The binder, a nanobody, covered a patch of short helix and adjoining loops on UPF0201 protein AKJ45_00070 from candidate division MSBL1. All structures and binding effects described here were computed, and none was measured.

Target sequence: MRIEVRAKVHHTEDPDKIKDVIRKIFPNMNIGLEEDSVMGRNSSLDSLEQLKNKLRLQAIRDSARSVMLEGRKNNSLSFMLNRQAATVGKISFSNGETALGPIIVTIESENLDRVVDYLAPSTRGK

Starting nanobody: QVQLQESGGGLVQPGGSLRLSCAASGSISRILMMGWYRQVPGKERELVATITESGELQFADSARGRFTISRGNAKNTVYLQMNNLKPEDTAVYYCWSLYESGRIGETWGQGTQVTVSS

Here is the predicted structure of the unmutated complex.
Amino acid sequence: MRIEVRAKVHHTEDPDKIKDVIRKIFPNMNIGLEEDSVMGRNSSLDSLEQLKNKLRLQAIRDSARSVMLEGRKNNSLSFMLNRQAATVGKISFSNGETALGPIIVTIESENLDRVVDYLAPSTRGK
Amino acid sequence: QVQLQESGGGLVQPGGSLRLSCAASGSISRILMMGWYRQVPGKERELVATITESGELQFADSARGRFTISRGNAKNTVYLQMNNLKPEDTAVYYCWSLYESGRIGETWGQGTQVTVSS
């Protein structure tokens, strides 16, 4: 399993602030600056625990599940988060048309259904 | 729905000052963040400054030290004090808000022109 989180750094932005924003959602990432982007990496589902908790507490697991299922391609899934919502520790999915651009999350796994079920279990039938 | 109303733009000489105001209205449960972006024709819209509900600040490097952002007493209003203005600050300035009303939403004002010229 490979997990990557990426946010573009505009010339008017402080990369350290962007790293801090990513850490609010993904606290256990190996985060560095690569070209014009802040990049976070990890290989464990444990690095997604805070995201899982925020999706549950915000009551948006059904929406998140739909976004994640639509973001699948081969052995990879991707989705975009609103960067400014992440600044205040909130999850909001983005279509990429924000002024600062999104936080892009990419997950490679041989079992993407397990990843989706871990992050956003269906609330139907509970 | 949340609506933003901006005021305070205009024409000013280099070295001058302007104060922008923005007020949020409508069906608002909670304003999580407010702030200002700007756009020069032909360029991407860029951050100027934001302030969170808790008072945390975010500034563009070009604004740091010259601009101040604050929230009004009612917390549905944001102010941008712009000092030592330069011709490079000429742009349309947009108020922006991240809010919570059941779900998280964001909205933009219509924009106010700031022109720095002699």
């Amino acid at each position: 399993m490979r997990i990557e989180v990426r946010a573009k750094v505009h010339h008017t932005e402080d990369p350290d602030k962007i790293k801090d924003v990513i850490r609010k959602i993904f606290p256990n990432m190996n985060i560095g600056l690569e070209e014009d982007s802040v990049m976070g990496r990890n290989s464990s589902l444990d690095s997604l625990e805070q995201l899982k908790n925020k999706l549950r507490l915000q009551a948006i697991r059904d929406s998140a599940r739909s976004v994640m299922l639509e973001g699948r391609k081969n052995n990879s899934l991707s989705f975009m988060l609103n960067r400014q919502a992440a600044t205040v520790g909130k999850i909001s999915f983005s279509n990429g048309e924000t002024a600062l651009g999104p936080i892009i999350v990419t997950i490679e796994s041989e079992n993407l259904d397990r990843v989706v079920d871990y992050l956003a279990p269906s609330t139907r039938g509970k | 729905q949340v609506q933003l109303q901006e005021s305070g733009g205009g024409l000013v000489q280099p070295g001058g000052s302007l104060r922008l105001s923005c007020a949020a209205s409508g069906s608002i449960s909670r304003i999580l963040m407010m702030g200002w972006y700007r756009q020069v024709p032909g360029k991407e819209r860029e951050l100027v400054a934001t302030i969170t509900e808790s008072g945390e600040l975010q500034f563009a490097d070009s604004a740091r030290g010259r601009f101040t952002i604050s929230r009004g007493n009612a917390k549905n209003t944001v102010y941008l004090q712009m000092n030592n203005l330069k011709p490079e600050d000429t742009a349309v300035y947009y108020c922006w808000s991240l809010y919570e009303s059941g779900r998280i939403g964001e909205t933009w004002g219509q924009g106010t022109q700031v022109t720095v010229s002699s």

Residues are numbered sequentially along each chain, not by an antibody scheme. Every swap was in the binder, and each design was compared with the template, the best design up to that point.

In the starting template, binder Leu32 and Met33 in CDR1 lay against target Val88 and Thr87. In CDR3, Trp96 rested on target Gln84, Leu98 on target Ala85, and Ile104 on target Lys90 and Ser92. Binder Glu100 formed a salt bridge with target Lys90, and binder Glu106 hydrogen-bonded to target Asn82.

The first design, with L98V, R103I and I104E in CDR3, had much lower predicted affinity. It gave no reliable pose, so its contacts were unknown. The swaps shortened the side chain on target Ala85, removed a charge that grazed target Ile60 and Ser63, and put an acid where isoleucine had met target Lys90 and Ser92.

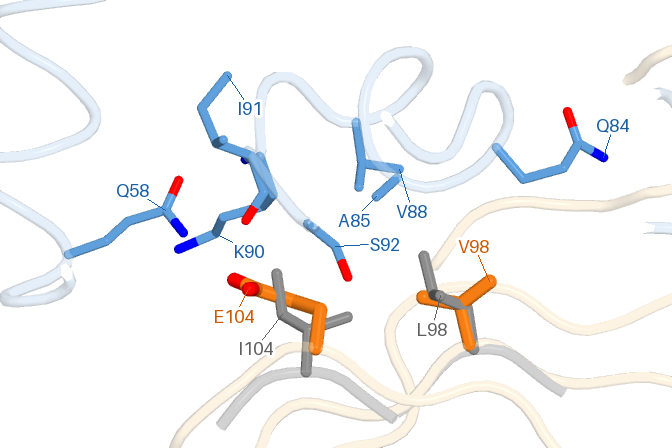
I104E and L98V laid onto the template's pose near target Ala85, Lys90 and Ser92, with old side chains gray, new ones orange and target residues blue. Each close-up shows one of several predicted models, with close polar atoms joined by dashes; the description keeps to bonds found in a majority of the models.

M33Y, L98M and E100W were predicted to impair binding severely, and no dependable pose emerged. Tryptophan could not keep the salt bridge to target Lys90, while tyrosine and methionine may have fitted poorly against target Thr87 and Ala85.

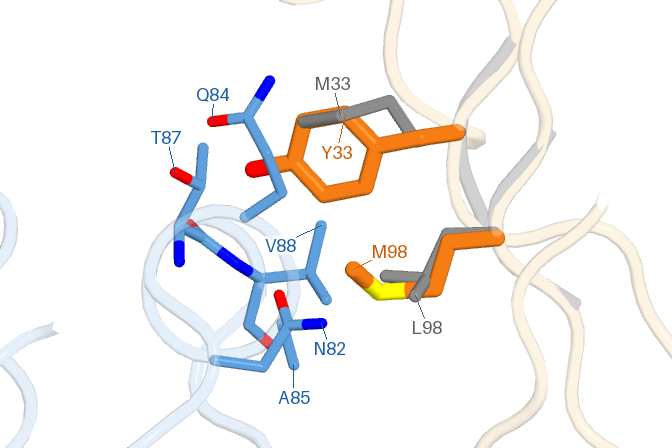
M33Y and L98M laid onto the template's pose beside target Ala85 and Thr87.

With E56T and F59M in CDR2 and L98I in CDR3, predicted affinity was far lower. The complex could not be modelled with confidence. Of the replaced residues, only Leu98 had made a firm contact, with target Ala85, but its swap was not tested alone.

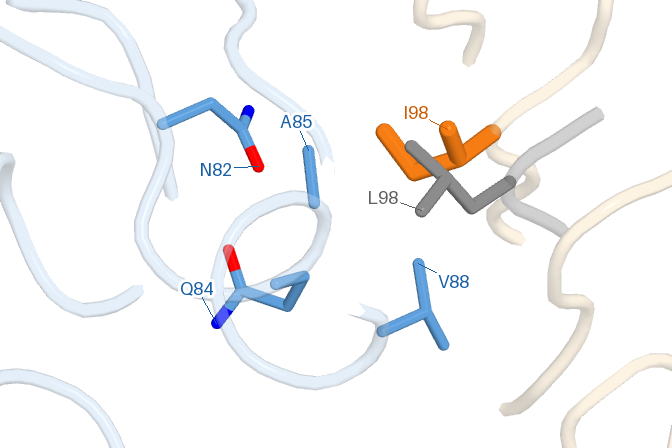
L98I near target Gln84, Ala85 and Val88.

S54D, E56K and R103I left predicted affinity essentially unchanged, and the template was retained. All three positions had been peripheral, and none of the new side chains held a lasting contact. Binder Glu44 gained a salt bridge to target Lys8 while binder Leu32 left target Val88, changes that may have offset each other.

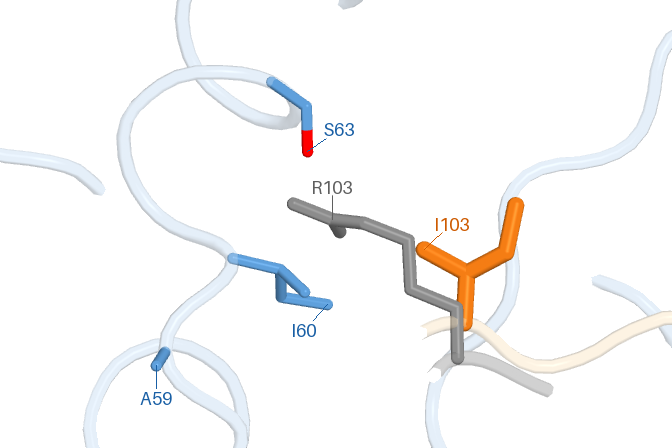
R103I near target Ile60 and Ser63.

Predicted affinity was higher with W96L, R103I and I104E, and this design became the template. The pose shifted, with the smaller Leu96 still against target Gln84 and Ile103 grazing target Ser92 and Phe93. Glu104 hydrogen-bonded to target Asn82, Ser94 and the backbone of Asn95, and made backbone hydrogen bonds with target Ser92 and Phe93. An acid able to accept several hydrogen bonds plausibly suited this polar loop. However, R103I and I104E had also been in the first design, so any benefit seemed to depend on the residues at binder positions 96 and 98.

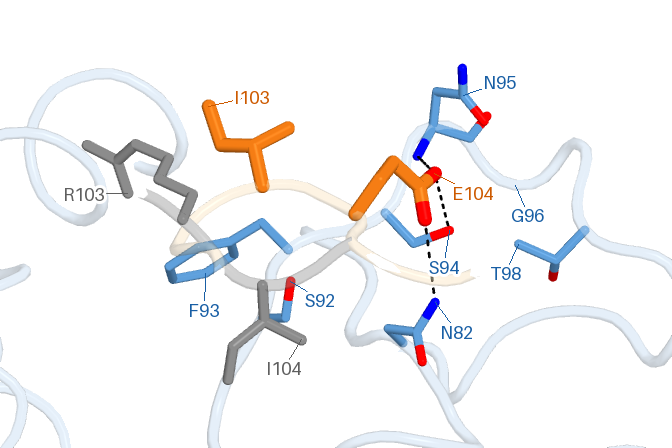
I104E and R103I, with the old binder laid onto the new pose, near target Asn82, Ser92, Phe93, Ser94 and Asn95.

Adding S54D, L98V and G102N was predicted to improve binding, and all three were carried into a new template. Asp54 made no lasting contact, and Val98 kept leucine's contacts with target Gln84 and Ala85. Asn102 retained glycine's backbone bond to target Phe93, while its small amide side chain lay against target Ile60 and hydrogen-bonded to target Ser63. Binder Ile103 also settled onto target Phe93, and binder Gly105 formed a backbone hydrogen bond with target Ser92. The asparagine was the likeliest contributor, although it was not isolated.

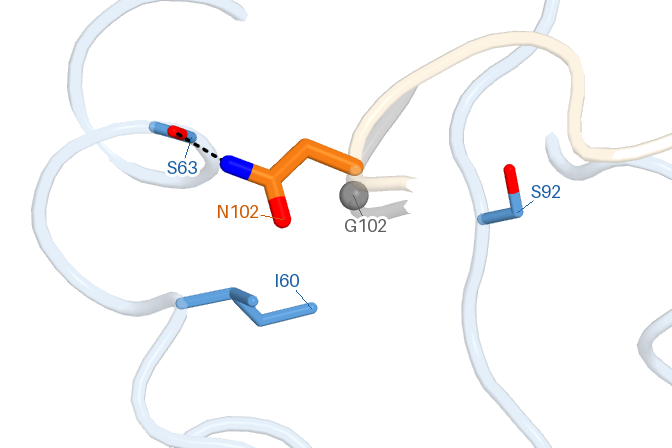
G102N beside target Ile60, Ser63 and Ser92.

M33Y, G105P and E106I lowered predicted affinity sharply. No trustworthy pose was found. Met33 had been resting on target Val88. Proline, which lacks a backbone NH, may have disrupted the bond from position 105 to target Ser92, and isoleucine could not reproduce Glu106's side-chain hydrogen bonding to target Asn82.

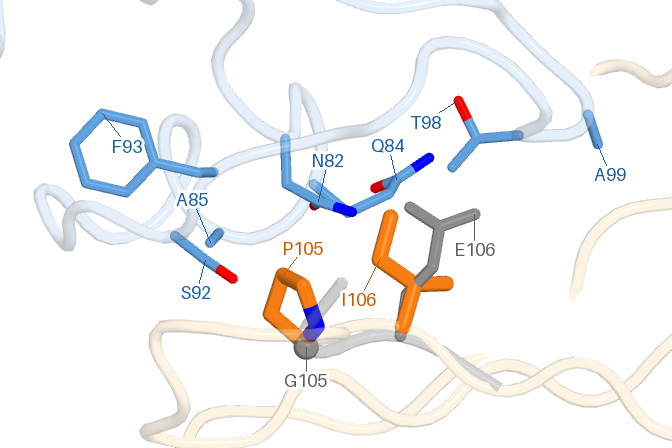
E106I and G105P laid onto the template's pose near target Asn82, Ser92 and Thr98.

The design carrying Q58Y, I103V and E104H was also predicted to bind far more weakly. Its placement was uncertain. Binder Gln58 had only brushed target Lys17, so likelier causes were a shorter side chain on target Phe93 and a histidine ring unable to mimic the carboxylate between target Asn82 and Ser94.

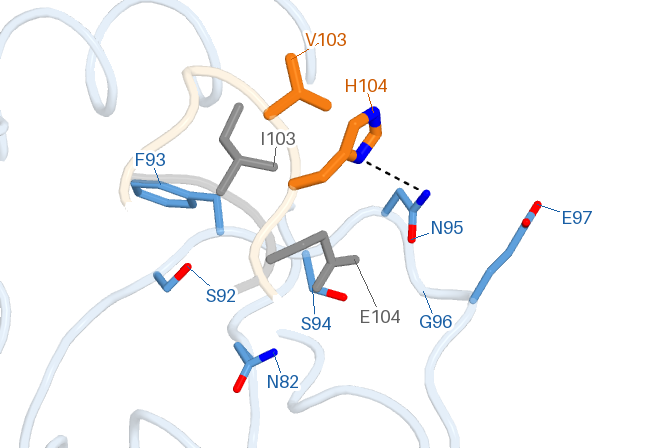
E104H and I103V near target Asn82, Phe93, Ser94 and Asn95.

A large fall in predicted affinity followed S101A, I103S and E106Q. In a shifted pose, Ala101 bonded through its backbone to target Phe93, whereas serine had bonded to target Ser92. Ser103 gave up the packing on target Phe93 for a backbone bond to target Asn95. Gln106 still hydrogen-bonded to target Asn82 but no longer packed against it or target Gln84, and binder Tyr37 lost its bond to target Gln84. The new polar contacts apparently did not compensate for the lost packing.

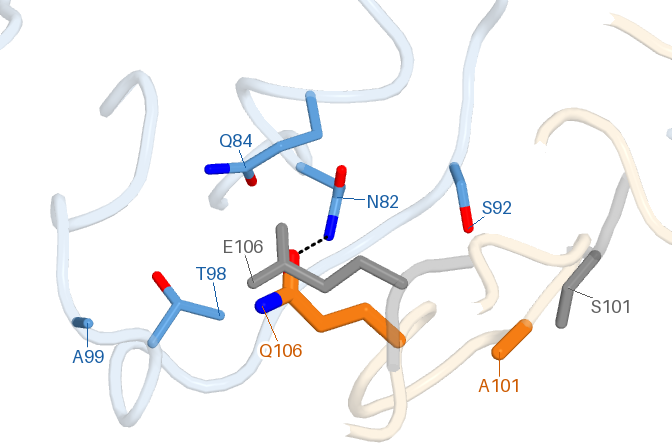
E106Q and S101A near target Asn82, Gln84, Ser92 and Thr98.

L96R, V98I and E104L were predicted to impair binding greatly, and the pose was unresolved. Leucine at 104 could not supply side-chain hydrogen bonds to the target loop. Arginine and isoleucine both added bulk near target Gln84 and Ala85, which may have crowded the helix.

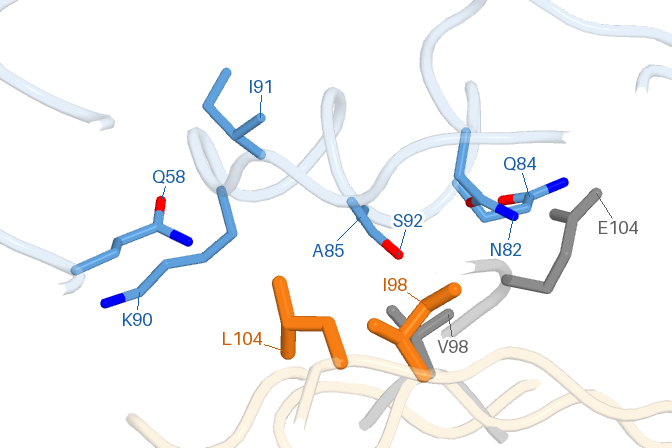
E104L and V98I laid onto the template's pose near target Asn82, Gln84, Ala85 and Ser92.

For F59P, L96A and N102E, predicted affinity was much lower. Pro59 lost a marginal contact with target Lys17, and Ala96 no longer reached target Gln84. Glu102 kept most of asparagine's contacts, including the hydrogen bond to target Ser63. Binder Glu44 and Arg45 also lost their bonds to target His11 and Thr12. A gap at position 96 was one plausible cause.

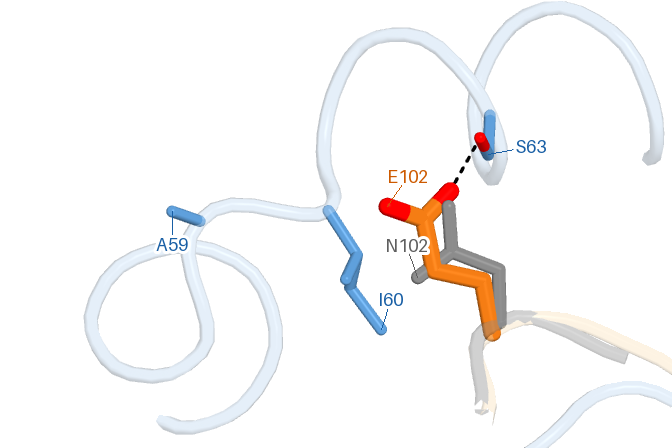
N102E beside target Ala59, Ile60 and Ser63.

R30D, V98S and E100W reduced predicted affinity by a wide margin. No credible pose resulted. Aspartate should have relieved the repulsion between binder Arg30 and target Lys90, but serine offered less nonpolar surface to target Ala85, and a bulky tryptophan replaced an acid that had just reached target Lys90.

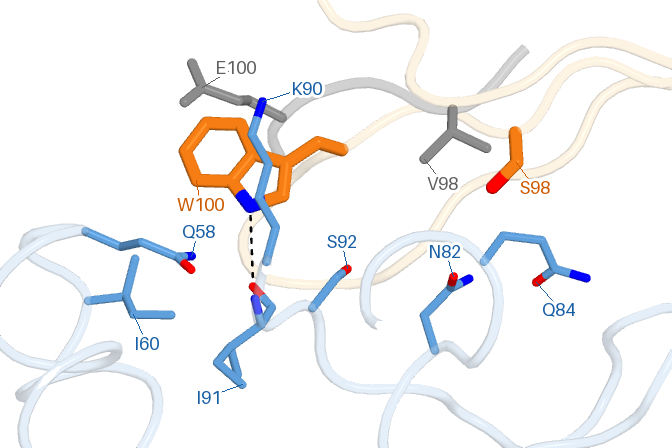
E100W and V98S near target Gln84, Lys90 and Ser92.

The conservative swaps R30K, L32V and L96I gave far lower predicted affinity. Val32 kept target Val88 but lost target Lys90, and Ile96 stayed on target Gln84. Lys30 avoided arginine's close approach to target Lys90, which regained its salt bridge with binder Glu100. These contacts did not explain so large a drop.

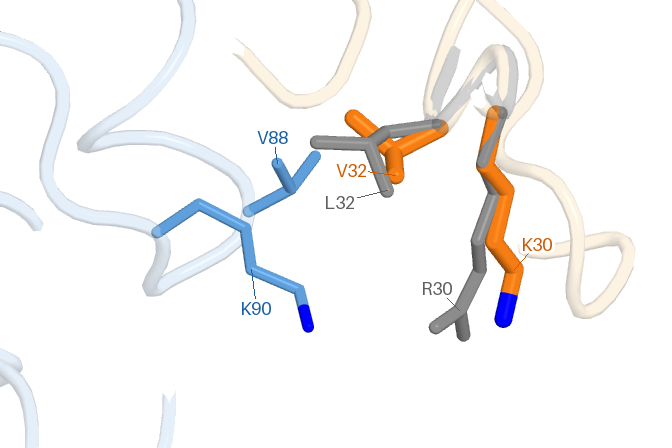
L32V and R30K beside target Val88 and Lys90.

S101G, E104D and E106S were predicted to weaken binding substantially. Gly101 preserved the backbone bond to target Ser92. Asp104 kept its backbone bonds but lost those to target Asn82, Ser94 and Asn95, suggesting that reach mattered as well as charge. Ser106 still bonded to target Asn82 but lost the packing on it and on target Gln84 and Thr98.

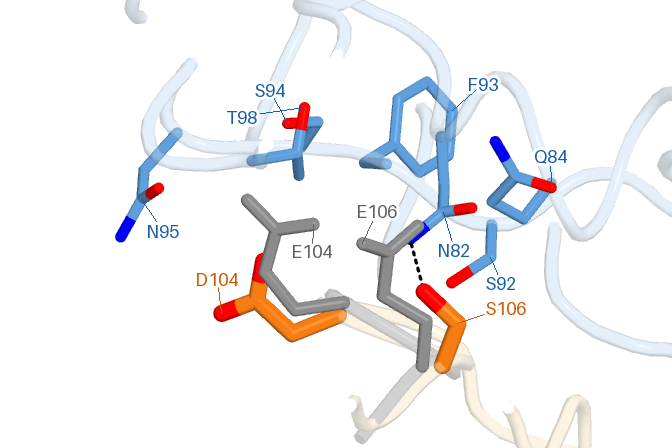
E104D and E106S near target Asn82, Gln84, Ser94, Asn95 and Thr98.

With L32V, N102S and E106P, predicted affinity was far lower. The nanobody adopted a different pose, and Val32 again held target Val88 without Lys90. Neither Ser102 nor Pro106 kept a stable contact, so CDR3 lost its hold on target Ile60 and Ser63 on one side and its position 106 anchor at target Asn82 on the other.

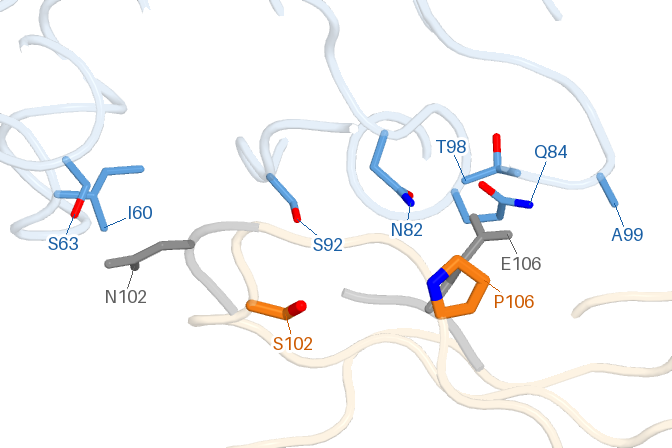
E106P and N102S near target Ile60, Ser63, Asn82 and Thr98.

The best design overall was the sixth, carrying S54D, W96L, L98V, G102N, R103I and I104E. Its predicted affinity was much higher than that of the starting nanobody, and its interface was modelled with confidence.

Final nanobody: QVQLQESGGGLVQPGGSLRLSCAASGSISRILMMGWYRQVPGKERELVATITEDGELQFADSARGRFTISRGNAKNTVYLQMNNLKPEDTAVYYCLSVYESNIEGETWGQGTQVTVSS

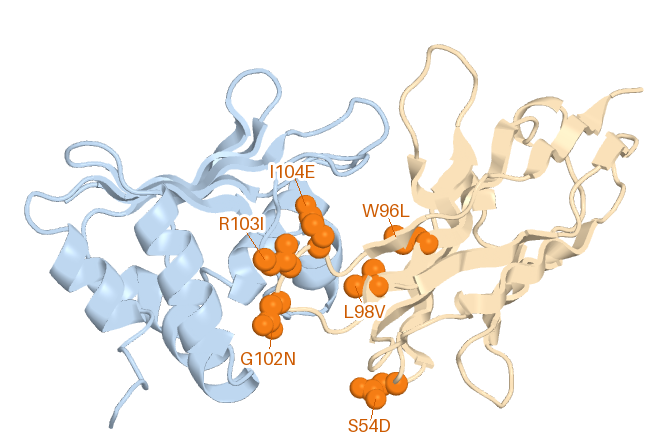
The final complex, with the target pale blue, the binder pale orange and side chains that differ from the start as orange spheres.

The predictions favored a binder whose CDR3 backbone hydrogen-bonded along target Ser92 and Phe93, with a full-length glutamate at 104 reaching target Asn82, Ser94 and Asn95. Around it they favored asparagine at 102 for target Ile60 and Ser63, isoleucine at 103 for target Phe93, and glutamate at 106 for target Asn82, Gln84 and Thr98. Moderate-sized nonpolar side chains suited the target helix: binder Leu96 and Val98 at Gln84 and Ala85, and binder Leu32 and Met33 at Val88. Because swaps came in groups, these preferences remained inferences. The predictions argued against shortening or replacing the glutamates at 104 and 106, proline at 105 or 106, large aromatics at 33 or 100, and valine at 32, all of which appeared only in designs with much lower predicted affinity.